# Designing a nanobody against a Pandoraea cupin

The target is a cupin from Pandoraea, possibly one domain of the full protein.

Target sequence: MTASSTPSLITFAPAQAGEAIFDHPAEARRVSGNPQRVTRPFYTDALGEFDCGEWTCEPGAWCIAFGPHRQEYFSIIEGRIRISDLEGNASEFGPGDACVIPAGFEGVFEVVEPVRKHFVMFERKAT

Starting nanobody, with both chains numbered sequentially rather than by an antibody scheme: EVQLVESGGGLVQAGGSLRLSCVASGINVRKAWMAWYRQPPGNERDWVATIIIEFSGYADSVKGRFTVSRDNAKNTLYLQMNSLEPEDTATYYCWDQRNDIWGQGTLVTVSS

The predicted pose of the binder on its target:
Amino acid sequence: MTASSTPSLITFAPAQAGEAIFDHPAEARRVSGNPQRVTRPFYTDALGEFDCGEWTCEPGAWCIAFGPHRQEYFSIIEGRIRISDLEGNASEFGPGDACVIPAGFEGVFEVVEPVRKHFVMFERKAT
Amino acid sequence: EVQLVESGGGLVQAGGSLRLSCVASGINVRKAWMAWYRQPPGNERDWVATIIIEFSGYADSVKGRFTVSRDNAKNTLYLQMNSLEPEDTATYYCWDQRNDIWGQGTLVTVSS
Repeated sequence: MTASSTPSLITFAPAQAGEAIFDHPAEARRVSGNPQRVTRPFYTDALGEFDCGEWTCEPGAWCIAFGPHRQEYFSIIEGRIRISDLEGNASEFGPGDACVIPAGFEGVFEVVEPVRKHFVMFERKAT
Repeated sequence: EVQLVESGGGLVQAGGSLRLSCVASGINVRKAWMAWYRQPPGNERDWVATIIIEFSGYADSVKGRFTVSRDNAKNTLYLQMNSLEPEDTATYYCWDQRNDIWGQGTLVTVSS
């Protein structure tokens, strides 16, 4: 048995963030604008199933589709978003609000005001 | 079983208009995430337009000229194409995101 270290807590302090990842919604997914998204990862487990960090995004809207093994928890720190399902039911989230996007969800993610959120993405890799 | 059947393609002069139809069965277009793609001769399929809920999105090359819409009573998706250019010549396909089902396509030829 090799010696193992007890893991330390990972806080969401700015000094503990990984390098920022910049992207945009895929063109075929966009419905409004071409917002820049920035991910600052804080922790990813060994299997890449549990991924969390801080995310910011400019105003815009795009289609989302979560597969059967992918779910996201988030809480809004700043800004405002709106998420609509395929039935047309819309929910808005502002500072202090939280949400789970469950596996299989399909709809539209809209950034109404420049947003900053903390997120946890879970994606099961093994069956 | 989900099926998509495109129609309305043909030969049209530059500057003209054409409306494509995609009749769906096995899904309800009102609640579907659907799109139009096109494949120019000798090229890959390119995204043209998406319709989802009350939202629609367009590729830059067609924005302002093409409009996607649907008729829920006929379970049909439309692509209205105005101000057609020779570069719009392609086989046009409709696509259902959830089932990953494509229609057989309808050819549009825009003469200069």

Every structure and every statement about binding here comes from computation, not from measurement.

## CDR2 and its surroundings

Step 1 introduces G57R, and the predicted verdict for binding is impairment. The binder's G57 lies in CDR2 and only grazes R30 and V31, in a target loop. With arginine there, the complex cannot be modelled with confidence, so no new contacts can be read. Glycine needs little room and allows unusual backbone angles, and a long side chain may spoil either advantage. Positive charge near the target's R30 could add to the cost.

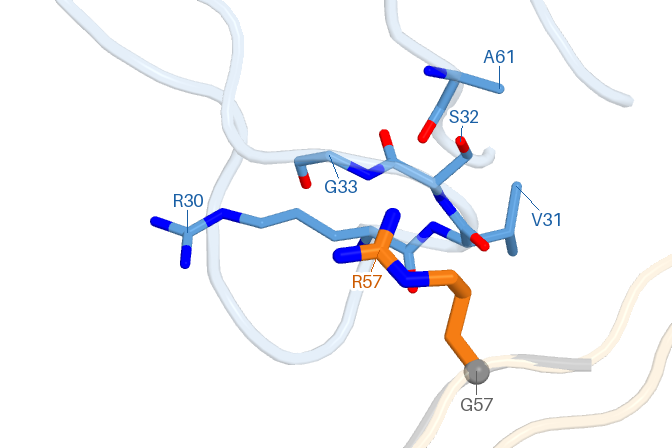
G57R laid onto the earlier pose near target R30 and V31, with the old residue in gray, the new side chain in orange and target residues in blue. These views use one predicted model apiece and draw its polar contacts as dashes; the text follows the consensus of the predictions, so the two can differ.

Step 2 makes T50M+Q97W, and the predicted consequence for complex formation is a loss. The binder's T50, in CDR2, hydrogen-bonds to the backbone of target A28, while its Q97, in CDR3, lightly touches target A65 and E106. The variant has no reliable pose. Methionine lacks threonine's hydroxyl, and tryptophan needs much more space than glutamine, but we cannot tell which change is responsible.

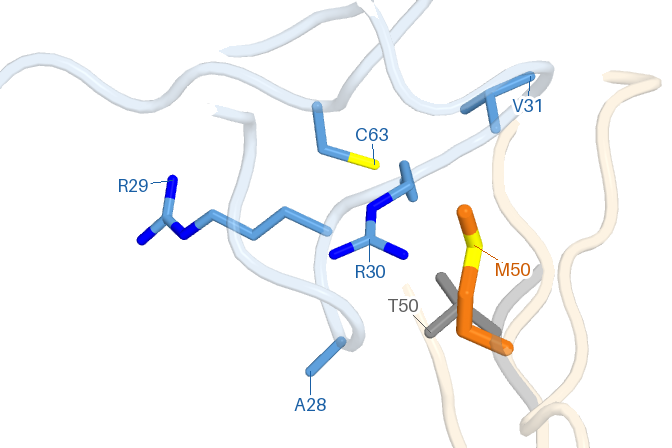
T50M with target A28, R29, R30, V31 and C63.

Step 3 tries F55R, which is predicted to reduce binding greatly relative to the best design so far, still the starting sequence. The binder's F55 rests its ring against target V31 and V108, and with arginine no dependable placement emerges. Two valines offer a nonpolar surface, which plausibly suits a flat aromatic ring better than a flexible, charged side chain.

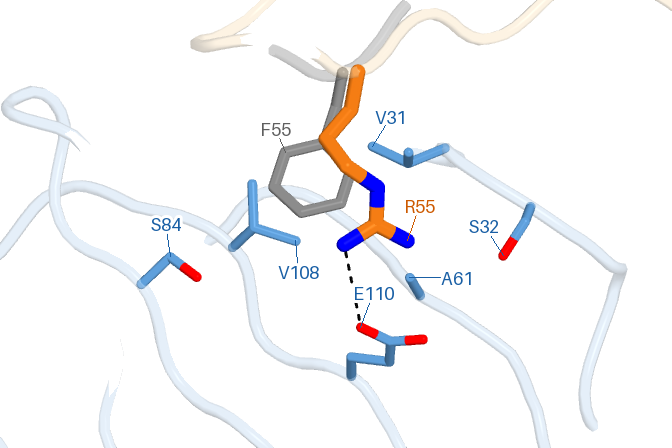
F55R with target V31, V108 and E110.

## Where CDR1 and CDR2 meet the target

Step 4 introduces K31N+I52V, and predicted binding improves. In CDR1, the binder's K31 lies against target E87 and forms a salt bridge with it; N31 makes a hydrogen bond to that residue instead. In CDR2, I52 touches target C63, L86, G107 and V108, whereas the smaller V52 keeps only C63 and V108. The binder's neighbouring I53 now also reaches target V108.

Trimming a methyl group may let CDR2 settle more comfortably, though neither change is tested alone and neither can take the credit. Notice that a design can give up a salt bridge and still score as the better one in a prediction. Both changes are carried forward.

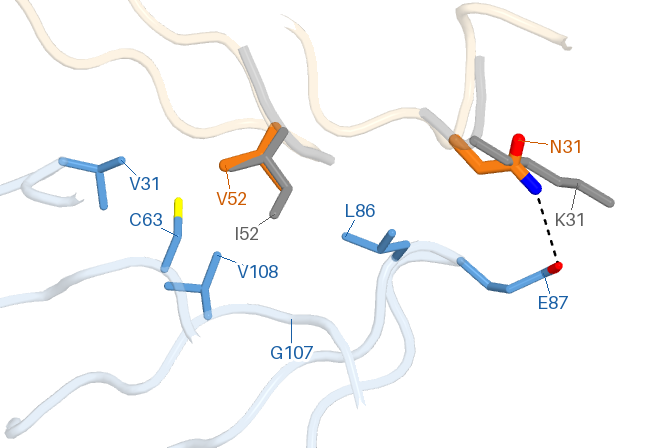
K31N+I52V with target C63, L86, E87, G107 and V108.

Step 5 makes F55G+S56G, and the expected consequence for binding is a large loss. The binder gives up the ring that covers target V31 and V108, along with a serine that just brushes V31, and its pose becomes uncertain. Losing the nonpolar contact is a likely cause, but consecutive glycines may also leave CDR2 too flexible. This pair cannot separate the two explanations.

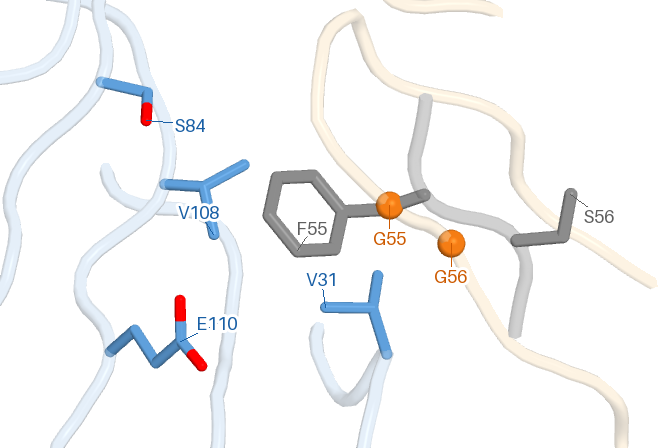
F55G+S56G laid onto the earlier pose, with target V31 and V108.

Step 6 tries G57H, which is predicted to weaken binding greatly. In place of the glycine's faint contact with target R30 and V31, we again get no trustworthy model of the complex. Histidine is mostly neutral, so charge alone is unlikely to explain both this result and G57R. The simpler inference is that binder position 57 needs glycine's small size or its backbone freedom.

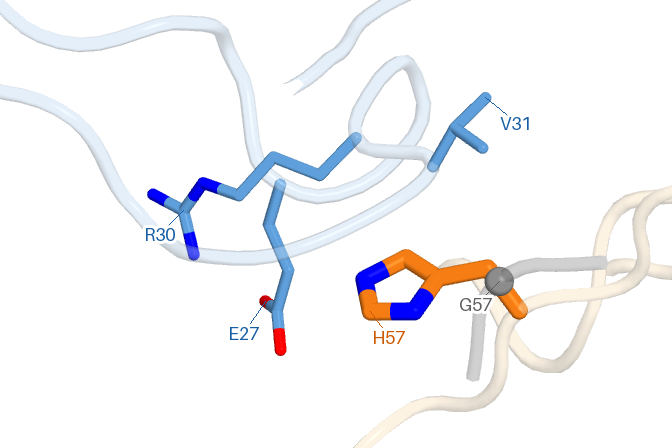
G57H with target E27, R30 and V31.

Step 7 introduces N28D, and the predicted verdict is improvement. Neither asparagine nor aspartate at this CDR1 position makes a lasting contact with the target. Elsewhere, the binder's N31 loses its hydrogen bond to target E87, and its W33 stops touching target I64. The contacts therefore do not explain the gain. An effect on loop shape or overall charge is possible, but remains a guess. N28D joins the best design so far.

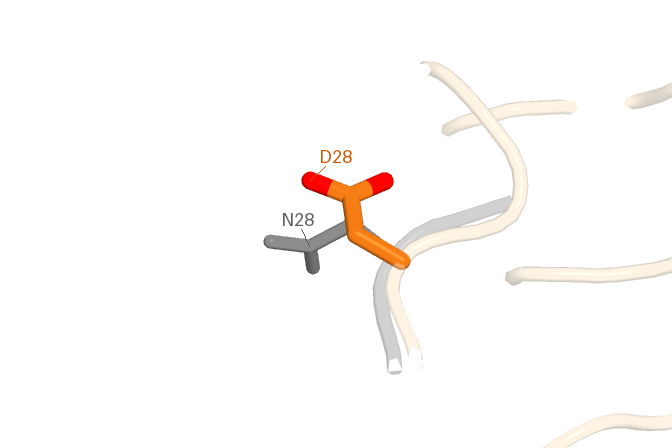
N28D, with no target residue close enough to be drawn.

## The CDR2 loop and the target's valines

Step 8 makes F55Y, with essentially no predicted consequence for complex formation. Like phenylalanine, the binder's tyrosine lies against target V31 and V108, and its hydroxyl adds a hydrogen bond to target E110. Keeping the ring appears to be what matters. The new bond may only repay the cost of taking both polar groups away from water. The design keeps F55.

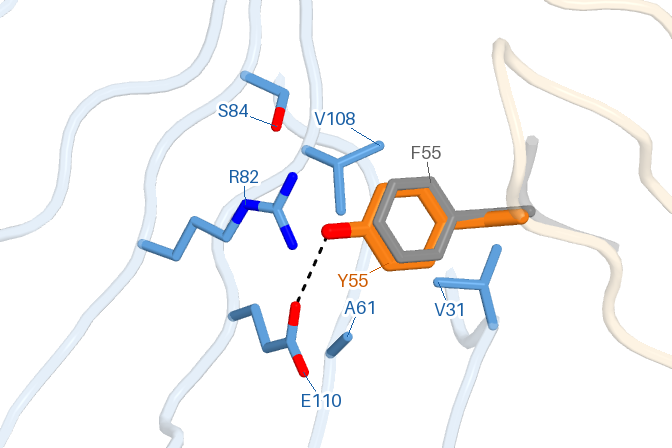
F55Y with target V31, V108 and E110.

Step 9 tries S56W, which is predicted to reduce binding sharply. The binder's serine has only a glancing contact with target V31, yet the tryptophan variant cannot be placed with confidence. A residue that contributes little can still be constrained: the large indole may crowd the interface or disturb the loop that presents F55.

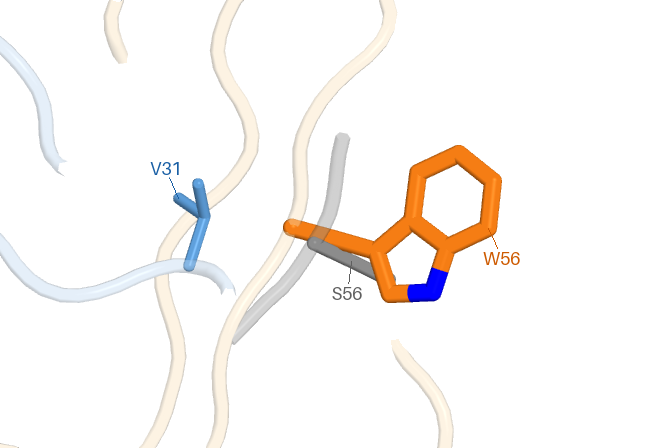
S56W laid onto the earlier pose, beside target V31.

Step 10 introduces V52E, and the modelled outcome is a large impairment. The binder's V52 sits against target C63 and V108. Glutamate instead contacts target R29 and forms a salt bridge with it, but does so in a different binding pose. Presumably the original nonpolar site cannot accommodate a charge. A new salt bridge is little reassurance when the whole binder has moved.

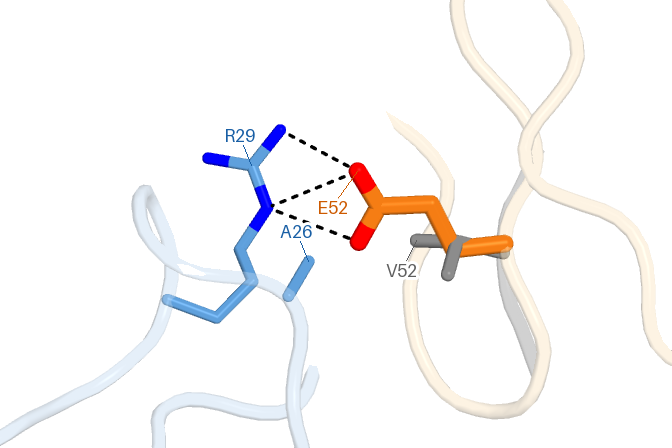
V52E with the old binder laid onto the new pose, near target A26 and R29.

## CDR1 and CDR3 around target A65

Step 11 makes N31F+W33Q, and the predicted consequence is a large loss of binding. At this stage the binder's N31 only skims target L86 and E87, while its W33 lies against target R29 and C63. The variant yields no convincing pose. Glutamine cannot supply tryptophan's broad face, and phenylalanine brings nonpolar bulk next to an acidic residue. Either change, or both, could account for the result.

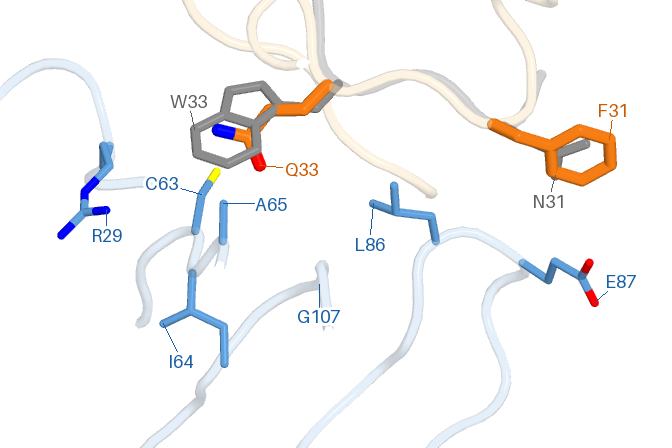
N31F+W33Q with target R29, C63, L86 and E87.

Step 12 tries Q97H, which is predicted to improve binding relative to the best design so far. The binder's glutamine makes only marginal contact with target A65 and E106, whereas histidine hydrogen-bonds to E106. The binder's W33 also regains its contact with target I64. A compact, fairly rigid imidazole may hold a hydrogen-bond donor toward the carboxylate better than a flexible glutamine does. Q97H is carried forward.

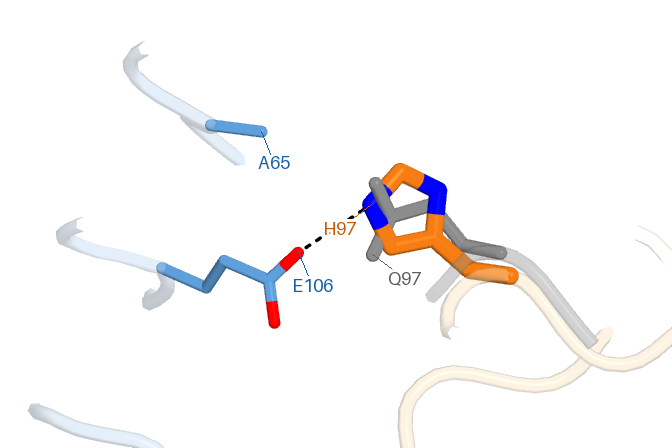
Q97H with target A65 and E106.

Step 13 introduces W33M, and predicted binding is impaired. The binder's tryptophan spans target R29, C63, I64 and A65, while methionine retains only C63. The binder's H97 also switches its hydrogen bond from target E106 to R29. Being hydrophobic is evidently not enough here: the broad ring seems both to cover this patch and to help keep H97 in position.

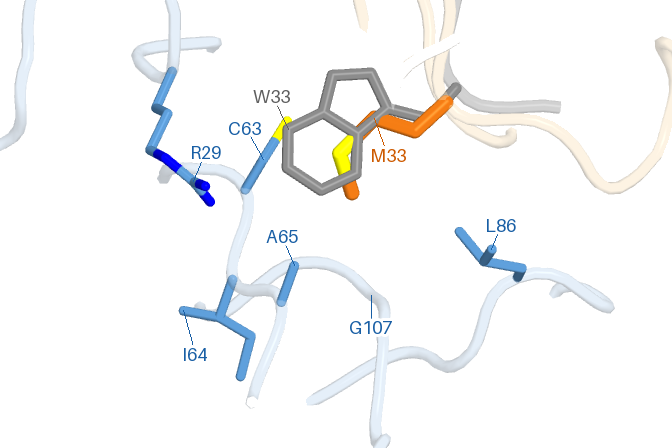
W33M with target R29, C63, I64 and A65.

Step 14 makes H97Y, and the computed consequence for binding is a loss. The binder's tyrosine leans on target A65 but does not keep the hydrogen bond to E106, and W33 again loses touch with target I64. Tyrosine can donate a hydrogen bond, but its hydroxyl lies farther from the backbone than histidine's nitrogens. This position probably rewards a donor of the right reach more than it rewards an aromatic ring.

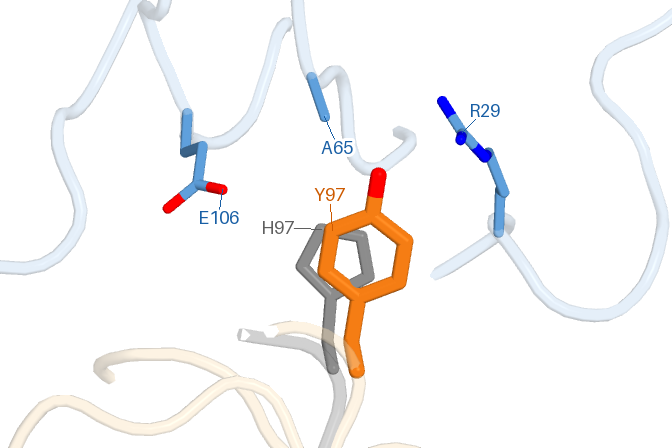
H97Y with target R29, A65 and E106.

## Binder positions 55 and 56

Step 15 tries F55D, which is predicted to reduce binding greatly. The binder loses its ring against target V31 and V108, and no reliable pose remains. Aspartate is short and charged, poorly suited to valines, and may also be repelled by target E110. Since either charge fares badly at this position while tyrosine is tolerated, the missing aromatic surface is the likeliest common cause.

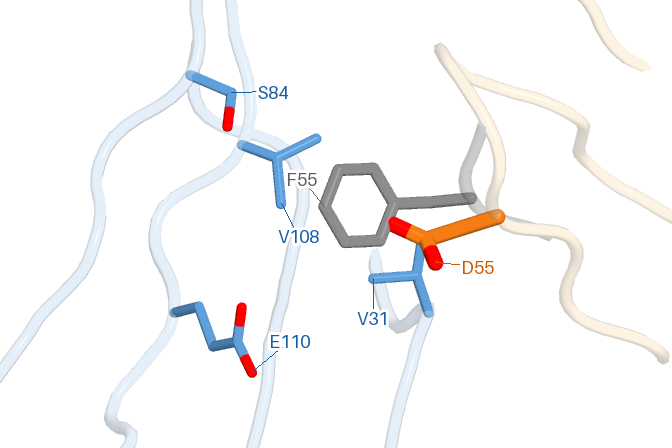
F55D with target V31, V108 and E110.

Step 16 introduces S56D, and the predicted verdict is impairment. The binder's aspartate, like the serine it replaces, has only a faint contact with target V31, so the contacts offer no explanation. An unpartnered charge or a change in the loop's preferred shape might be responsible.

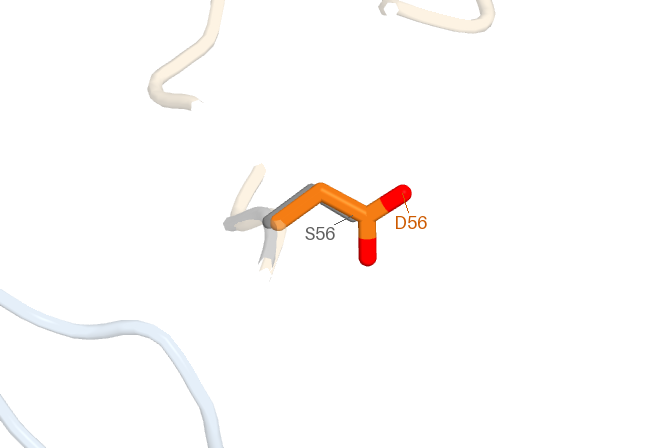
S56D, with no target residue near enough to be drawn.

Step 17 makes S56I, and the prediction for complex formation shows no real difference. Isoleucine also just brushes target V31 and gains no substantial packing. Binder position 56 thus seems to accept a medium-sized uncharged side chain without rewarding it, although tryptophan and aspartate are both disfavoured. The design keeps S56.

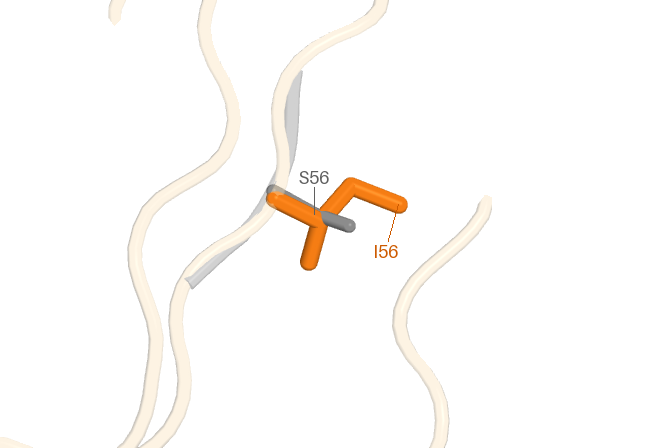
S56I, with no target residue within drawing range.

## What this target wants from a binder

The best design overall is the one from step 12, carrying N28D+K31N+I52V+Q97H. It is predicted to bind far better than the starting nanobody, and its interface is modelled with confidence.

Final sequence: EVQLVESGGGLVQAGGSLRLSCVASGIDVRNAWMAWYRQPPGNERDWVATIVIEFSGYADSVKGRFTVSRDNAKNTLYLQMNSLEPEDTATYYCWDHRNDIWGQGTLVTVSS

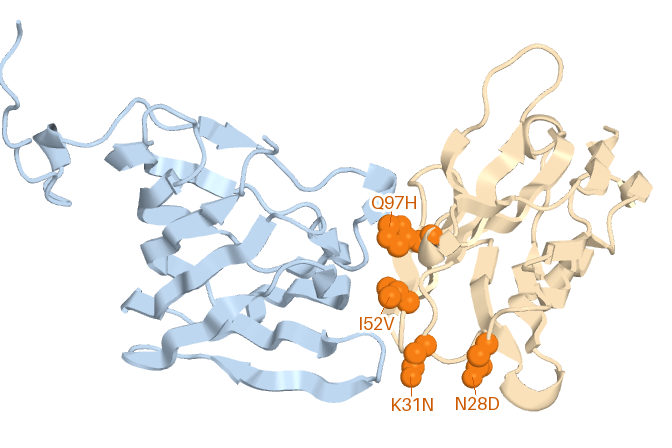
The final complex, with the target in pale blue, the binder in pale orange and the side chains that differ from the start as orange spheres.

The predictions favor a largely nonpolar core. Binder position 33 needs tryptophan's broad ring across target R29, C63, I64 and A65. Position 55 needs an aromatic ring, phenylalanine or tyrosine, against target V31 and V108. Position 52 suits a small branched hydrophobic residue against target C63 and V108, with the binder's I53 covering target S84, L86 and V108.

Polar contacts complete the modelled interface. Histidine is the favored residue among those tried at binder position 97, where it hydrogen-bonds to target E106, and the binder's R98 forms a salt bridge with the same glutamate. The binder's T50 hydrogen-bonds to the backbone of target A28, and its framework W47 rests on target E27 and A28. R98 and W47 are never varied, and T50 only as part of a pair, so their individual importance is uncertain. Aspartate is favored at binder position 28 for reasons the contacts do not reveal.

The predictions argue against putting charge at binder positions 52 or 55, replacing W33 with a smaller side chain, using tyrosine at 97, placing tryptophan or aspartate at 56, and exchanging G57 for a bulky residue. They favor keeping the nonpolar core intact over adding polar contacts at its expense.